Mutating a minibinder against a Helcococcus kunzii PTS IIA component

Target, the mannose/fructose/sorbose family PTS system IIA component: MKLVICTHGKSAKELLESAEMIAGKQDNVVSLDFTDGCDLEELKSNLKKEILGDNNSVIVMVDLKGGTPFNLAFPFVIEKENCQMITGVNVAMLIEFFLSRTSIESIDQLVDSVIECGKESIDKISNLNQDKENEIFDDGI

Starting binder, 78 residues: SAREAAIKFLRFMARVLLRRLKRVVGQYRTGTGGSPAMKANEIRIILEMLSNIIPLLRDLGDYRLARQVEERIARILS

In silico complex, binder last:
């Protein structure tokens, strides 16, 4: 299963590098940056190639729903039968994708797992000792 | 602080990976959940990810959490 990451600025590349600190070097993944002054027709062409030009299932991750990466990718995502798009990409989502694509073949199940992990990774940090209220590892770990 | 946030993120990822490791090791030992070769490969990948987390926790100065991750791995694999 292939991953295409497309974001405003250079964050697609930097998010991937951060995830690879934990997951190790990954193949079958592409990062595309939407930077100031970039050729939108070139970006659209690259998205088309990476999404439609692959026979594998493709997951597309973008930063902002309704942003330029989202809007440029959307037509290709809906055209391709085995493709889904996720918004709000973060490092935890990338790590969960790289782990789960080794064992989960269902695109729906993989996308649901990635979204759940991404949401669970978001937390409020304060001076309160929240870690003492929860076991470090539960579920018989 | 930024240190506390990084440790919390690494704890979260370690919890996800350890929970998955326990499940996949259990499946491997009982011959369930698919091909033994696929399970062994998944176990290897999870252990590699955990082995990358442990030194990151040490670099942040949370030696207690790093040790707990190591101990849980050993318990799961025992």
């Amino acid at each position: 299963m292939k991953l295409v990451i497309c974001t405003h600025g250079k964050s697609a590349k930097e998010l991937l590098e951060s995830a690879e600190m934990i997951a190790g070097k990954q193949d079958n993944v592409v990062s595309l940056d939407f930077t100031d002054g970039c050729d939108l027709e070139e970006l659209k062409s690259n998205l088309k190639k990476e999404i439609l030009g692959d026979n594998n299932s493709v997951i597309v991750m973008v930063d902002l729903k309704g942003g330029t990466p989202f809007n440029l990718a959307f037509p290709f995502v809906i055209e391709k039968e085995n493709c889904q798009m996720i918004t709000g990409v973060n490092v935890a989502m990338l790590i969960e994708f790289f782990l789960s694509r080794t064992s989960i073949e269902s695109i729906d199940q993989l996308v649901d797992s990635v979204i759940e992990c991404g949401k669970e990774s978001i937390d409020k940090i304060s001076n309160l000792n929240q870690d003492k209220e929860n076991e470090i590892f539960d579920d018989g770990i | 602080s930024a240190r506390e946030a990084a440790i919390k993120f690494l704890r979260f990822m370690a919890r996800v990976l350890l929970r998955r490791l326990k499940r996949v090791v259990g499946q491997y030992r009982t011959g369930t959940g698919g091909s033994p070769a696929m399970k062994a490969n998944e176990i290897r990948i999870i252990l590699e990810m955990l082995s990358n987390i442990i030194p990151l926790l040490r670099d942040l100065g949370d030696y207690r959490l790093a040790r707990q991750v190591e101990e849980r791995i050993a318990r799961i694999l025992s």

The binder's first two helices cover a largely nonpolar target surface that includes I22, A92, I95 and L99, bordered by acidic E96 and E120. Binder helices 1 and 3 also meet the target's C-terminal stretch, around I136, F137 and I141. All structures and outcomes here are computed, and none has been checked by experiment.

1. F12->A + R15->I + V16->A changes helix 1, where F12 lies against target C117, E120 and S121, R15 hydrogen-bonds to the backbone of target E135 and I136, and V16 grazes target E96. The predicted takeaway: binding deteriorates, and the starting design stays. No reliable pose emerges. Losing the F12 ring may matter, but the three effects cannot be separated.

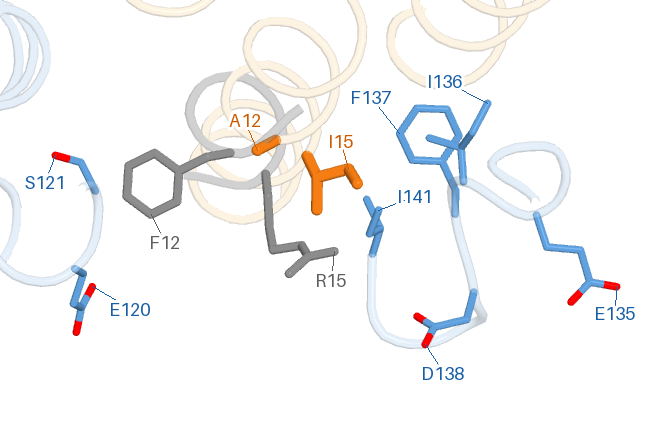
R15->I and F12->A near target E120, S121, E135 and I136, with old side chains gray, new ones orange and target residues blue. The close-ups each come from a single predicted structure, whose polar contacts are dashed; the discussion ignores those that don't recur across predictions.

2. R15->K + R20->H replaces two helix 1 arginines: R15 meets target E135 and I136, while R20 forms a salt bridge with target E96 and touches L99. The pair is likely, relative to the starting design, highly beneficial for binding, and both are kept. K15 touches target I141, and H20 hydrogen-bonds to E96 while retaining L99. A compact polar ring may suit this boundary between acidic and nonpolar surface, though this candidate isolates neither mutation.

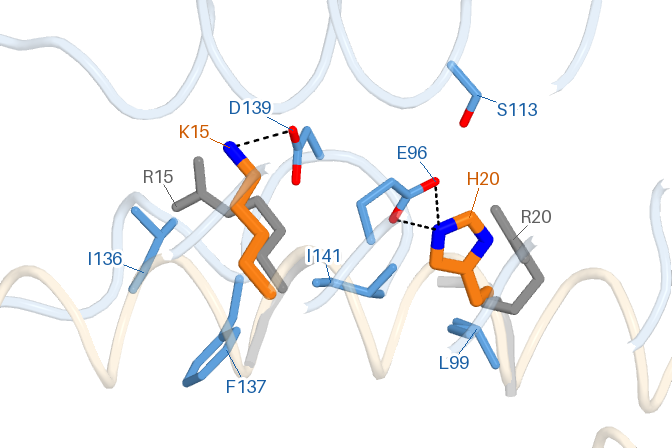
R15->K and R20->H with target E96, L99, I136 and I141.

3. V16->R alters a helix 1 residue that now rests against target C117. Grafting it onto the best design so far improves the predicted grip, and it is carried forward. R16 keeps C117, forms salt bridges with target E96, E116 and E120, and hydrogen-bonds to the S113 backbone. The long, positive side chain probably satisfies an acidic cluster that valine cannot.

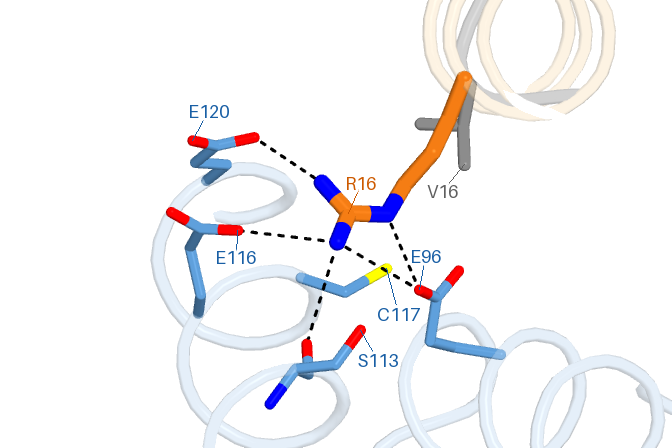
V16->R with target E96, S113, E116, C117 and E120.

4. L65->K changes a helix 3 leucine that only brushes target I136. Our model estimates that binding is essentially unchanged, so L65 stays. The lysine lies along target I136 and F137, apparently to little benefit.

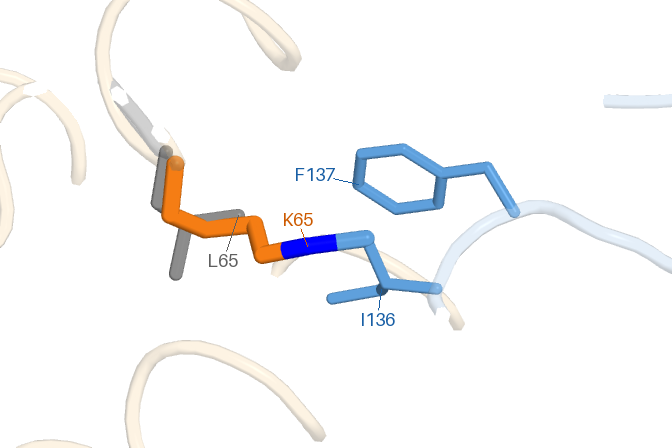
L65->K with target I136 and F137.

5. K8->R replaces a helix 1 lysine that pairs with target D123 and touches I125. Versus the best design so far, it is predicted to bind better, and it is kept. R8 retains I125 but loses the salt bridge, while binder L10 and M38 gain contact with target I22 and S103, respectively. The local contacts do not explain the gain.

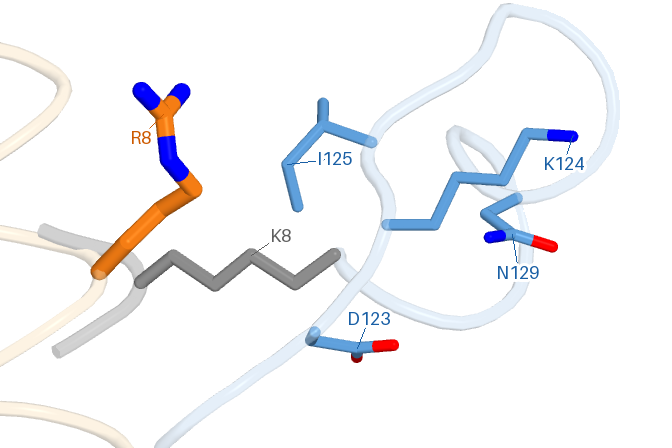
K8->R with target D123 and I125.

6. M38->K changes a helix 2 methionine lying against target S103. The computed takeaway: binding holds steady, and M38 remains. The lysine forms a salt bridge with E105 in a target loop, a trade that seems to bring no net benefit.

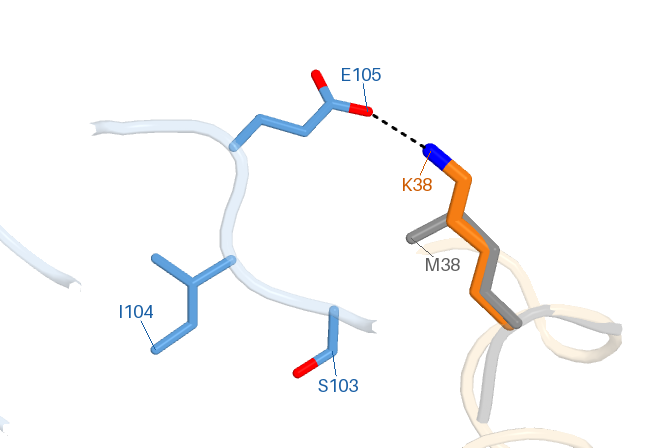
M38->K with target S103 and E105.

7. L17->F enlarges a helix 1 residue that just reaches target L99. It is likely, relative to the best design so far, strongly detrimental to binding, and is dropped. The ring meets target I22, I95 and L99, but binder R19 loses its salt bridge to target E120 and binder R16 packs less against E96. The added bulk may push neighbouring side chains out of place.

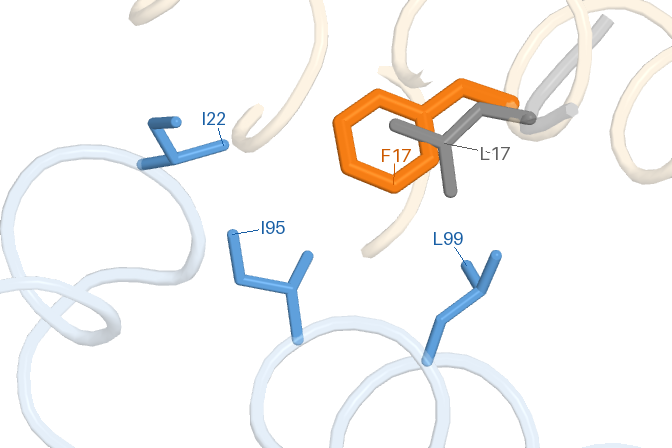
L17->F with target I22, I95 and L99.

8. L65->F revisits the helix 3 leucine, now resting on target F137. Grafting it onto the best design so far leaves the predicted grip about the same, so it is not kept. The phenylalanine finds no lasting target contact, suggesting that the leucine's contact is worth little.

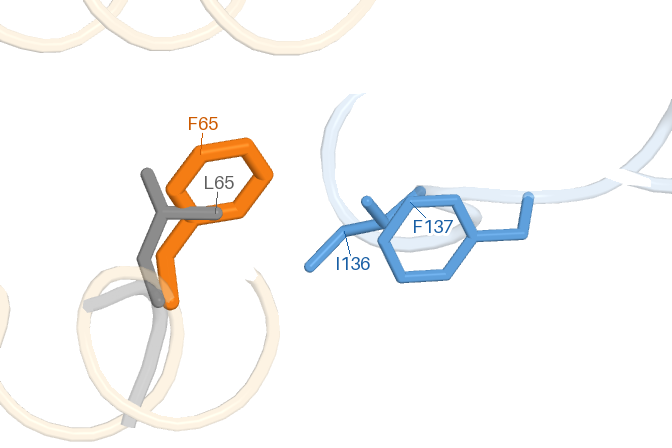
L65->F with target I136 and F137.

9. M38->K + M49->F + P55->S changes helix 2, where M38 touches target S103, M49 sits among target I22, A23, F98 and L99, and P55 has no stable partner. Our model estimates that the set boosts binding, and all three are carried forward. K38 pairs with target E105, F49 adds I95 to the methionine's contacts, and S55 remains unengaged. Since M38->K alone was neutral, fuller packing by F49 is a plausible cause, although removing a proline from the helix could also help.

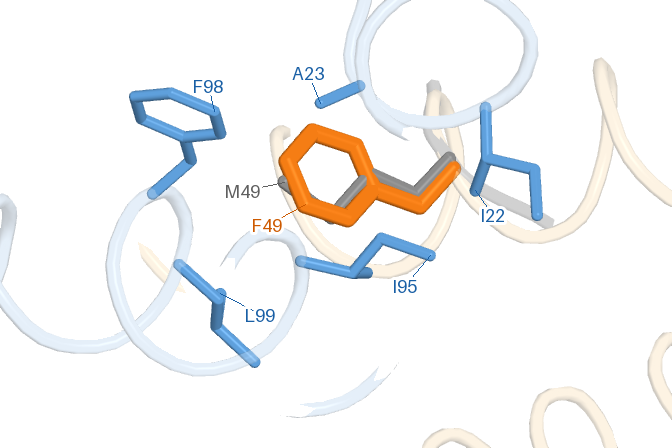
M49->F with target I22, A23, I95, F98 and L99.

10. F49->I replaces the ring lying among target I22, A23, I95, F98 and L99. Versus the best design so far, it is predicted to bind much worse, so F49 stays. Isoleucine reaches only I22 and A23, and binder N52 and L56 lose packing against target I22 and M21. A short, branched side chain probably cannot span this hydrophobic patch.

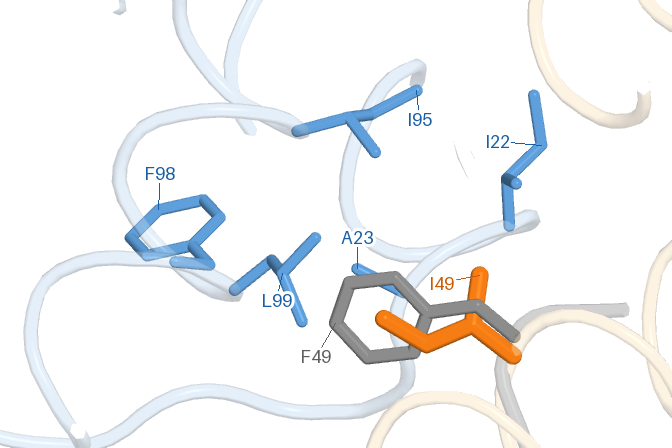
F49->I with target I22, A23, I95, F98 and L99.

11. K15->R restores arginine where the lysine now touches target I136. The predicted takeaway: binding holds steady, and K15 stays. The arginine only skims target F137 and I141. This indifference suggests that H20 supplied most of the gain in candidate 2, though the surrounding sequence has since changed.

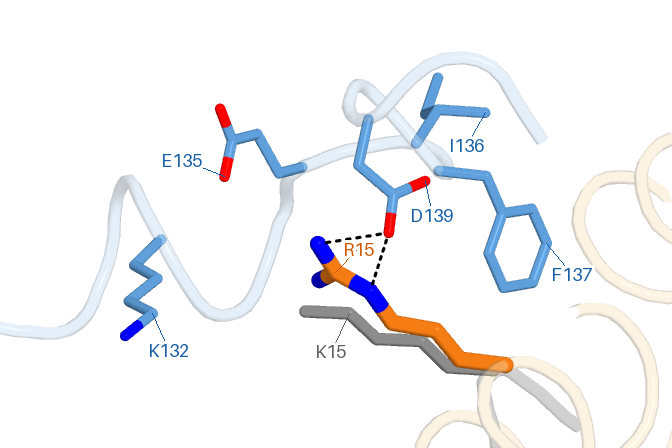
K15->R with target I136 and F137.

12. L65->M again changes the leucine against target F137. It is likely, relative to the best design so far, neutral for binding, and is not adopted. Methionine touches target I136 instead. With lysine and phenylalanine also tolerated, this position appears to contribute little.

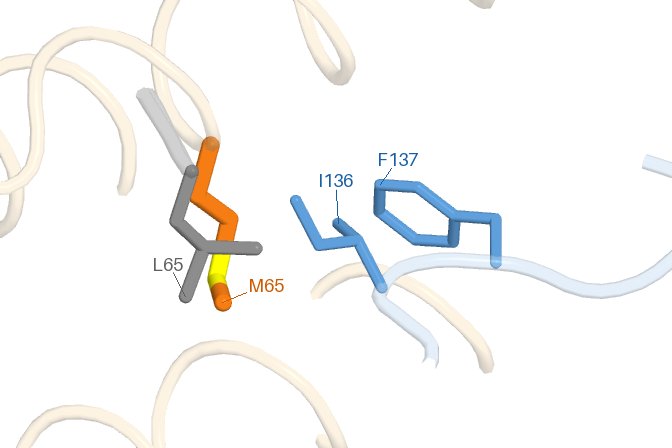
L65->M with target I136 and F137.

13. F49->V changes the helix 2 ring that spans from target I22 and A23 to I95, F98 and L99. Grafting it onto the best design so far greatly loosens the predicted grip, and it is discarded. Like isoleucine, valine keeps only I22 and A23, and binder E42 also loses its hydrogen bond to target S103. Being hydrophobic seems insufficient here without the reach of methionine or phenylalanine.

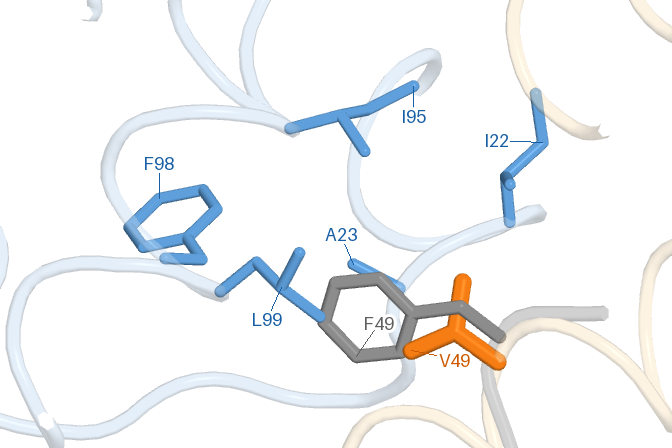
F49->V with target I22, A23, I95, F98 and L99.

14. R8->M removes a helix 1 charge that now pairs with target E133. Our model estimates little change in binding, so R8 stays. Methionine rests on target I125, while binder R11 picks up a hydrogen bond to the E133 backbone. Positive charge seems dispensable here, and the contacts leave it unclear why lysine fared worse than arginine.

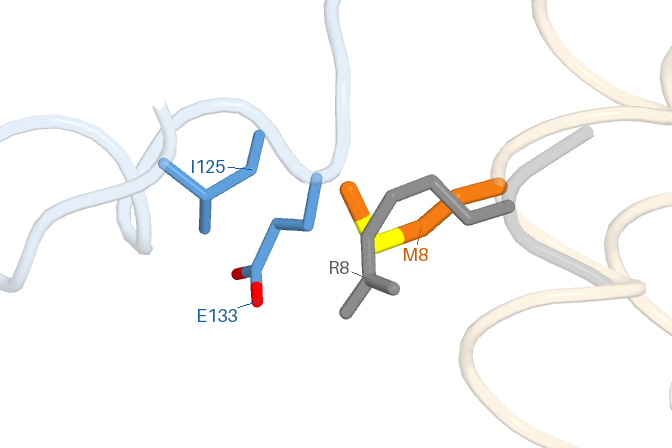
R8->M with target I125 and E133.

15. F12->Q + K38->Y + V69->Y touches all three helices: F12 covers target C117, E120 and S121, K38 pairs with target E105, and V69 grazes target F137. Versus the best design so far, the set is predicted to bind much worse and is dropped. Q12 keeps only S121, and neither tyrosine holds a target contact. As in candidate 1, losing F12 is a plausible cause but is not isolated.

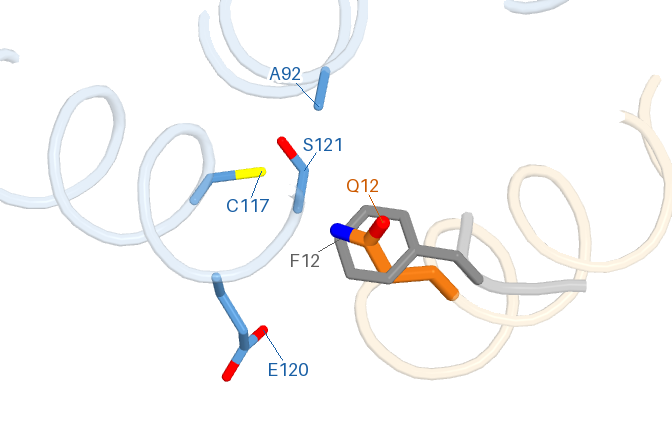
F12->Q with target C117, E120 and S121.

16. M13->F + E42->Q changes a helix 1 methionine against target A92 and I95, and a helix 2 glutamate hydrogen-bonded to target S103. The computed takeaway: binding deteriorates, and neither is kept. Q42 preserves its bond. F13 spreads onto target E96 and C117, while binder H20 and R16 lose hydrogen bonds to target E96 and S113, respectively. The ring may crowd these polar contacts, though the lost charge at binder position 42 could also matter.

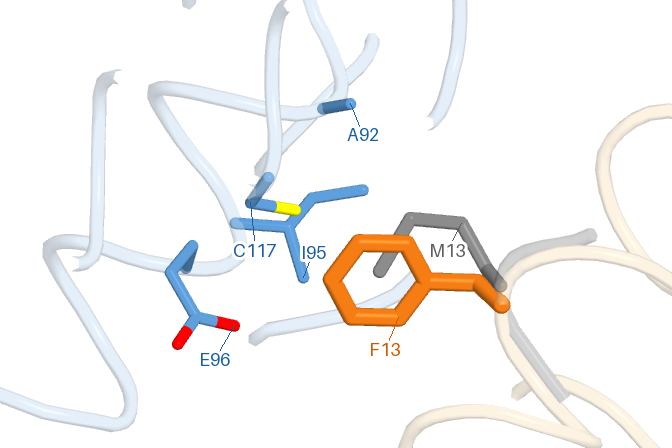
M13->F with target A92, I95, E96 and C117.

17. F9->R replaces a helix 1 ring nestled against target V91, A92 and I95. It is likely, relative to the best design so far, detrimental to binding, so F9 stays. The arginine makes no persistent target contact, probably because this nonpolar patch offers its charge no partner.

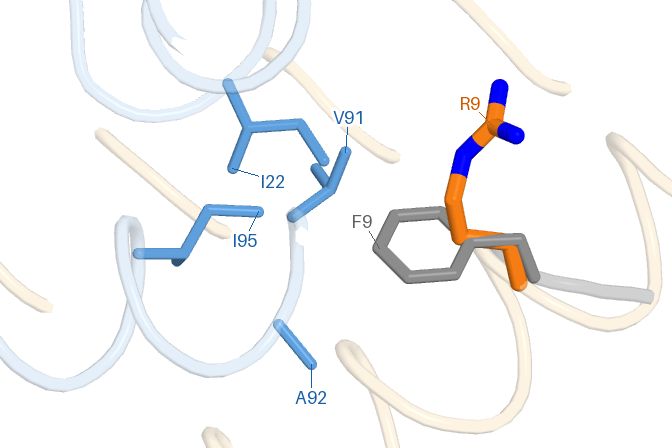
F9->R with target V91, A92 and I95.

18. V69->F + R72->A changes two helix 3 residues with only glancing contacts, V69 with target F137 and R72 with target I136, F137, G140 and I141. Grafting the pair onto the best design so far leaves the predicted grip about the same, and it is not retained. F69 leans on I136 and A72 just reaches I141. Helix 3 again appears tolerant of change.

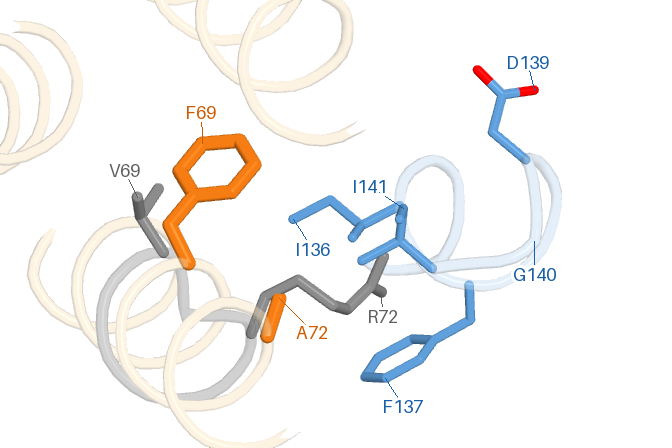
R72->A and V69->F with target I136, F137, G140 and I141.

19. H20->R + F49->R + R75->E changes all three helices: H20 meets target E96 and L99, F49 fills the patch between target I22 and L99, and R75 hydrogen-bonds to the target I141 backbone. Our model estimates that the set sharply diminishes binding, and it is dropped. The complex has no dependable pose. Burying a charge at binder position 49 is a likely problem, but the other two mutations may share the blame.

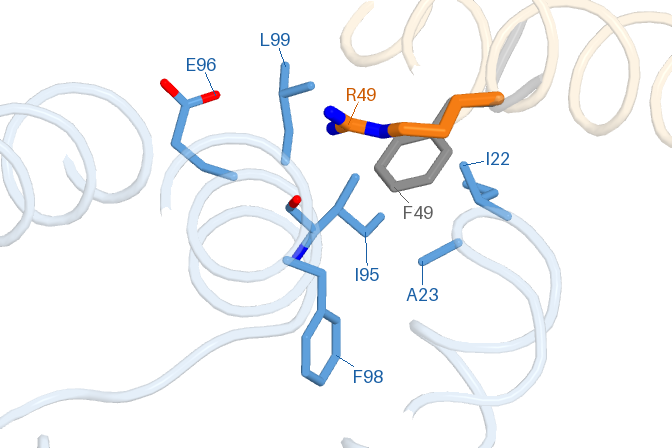
F49->R laid onto the earlier design's pose, with target I22, A23, I95, F98 and L99.

The overall best is candidate 9, carrying K8->R + R15->K + V16->R + R20->H + M38->K + M49->F + P55->S. It is predicted to bind far better than the starting design, with a confidently modelled interface.

Final binder: SAREAAIRFLRFMAKRLLRHLKRVVGQYRTGTGGSPAKKANEIRIILEFLSNIISLLRDLGDYRLARQVEERIARILS

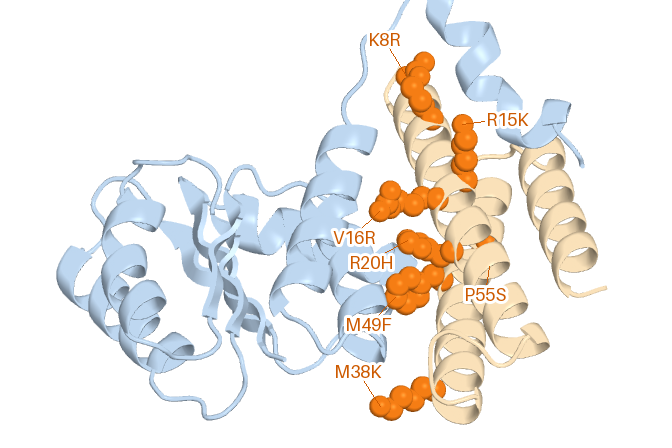
The final complex, with the target pale blue, the binder pale orange and side chains that differ from the start as orange spheres.

The predictions favor a hydrophobic core of well-fitted side chains on binder helices 1 and 2. Position 49 needs a long or aromatic nonpolar residue, with phenylalanine spanning target I22, A23, I95, F98 and L99. Binder F9 suits target V91, A92 and I95. Binder F12, over target C117, E120 and S121, looks worth keeping, although it was never changed alone.

Beside that core, they favor arginine at binder position 16 for target E96, E116 and E120, and probably histidine at 20 for target E96 and L99. Binder position 8 does about equally well with arginine or methionine, 15 with lysine or arginine, and 38 with methionine or lysine. The helix 3 positions 65, 69 and 72 appear permissive.

The predictions disfavor short, branched residues at binder position 49, arginine at 9 and possibly 49, and phenylalanine at 17 and possibly 13, where extra contacts come with disruption of the neighbouring polar network.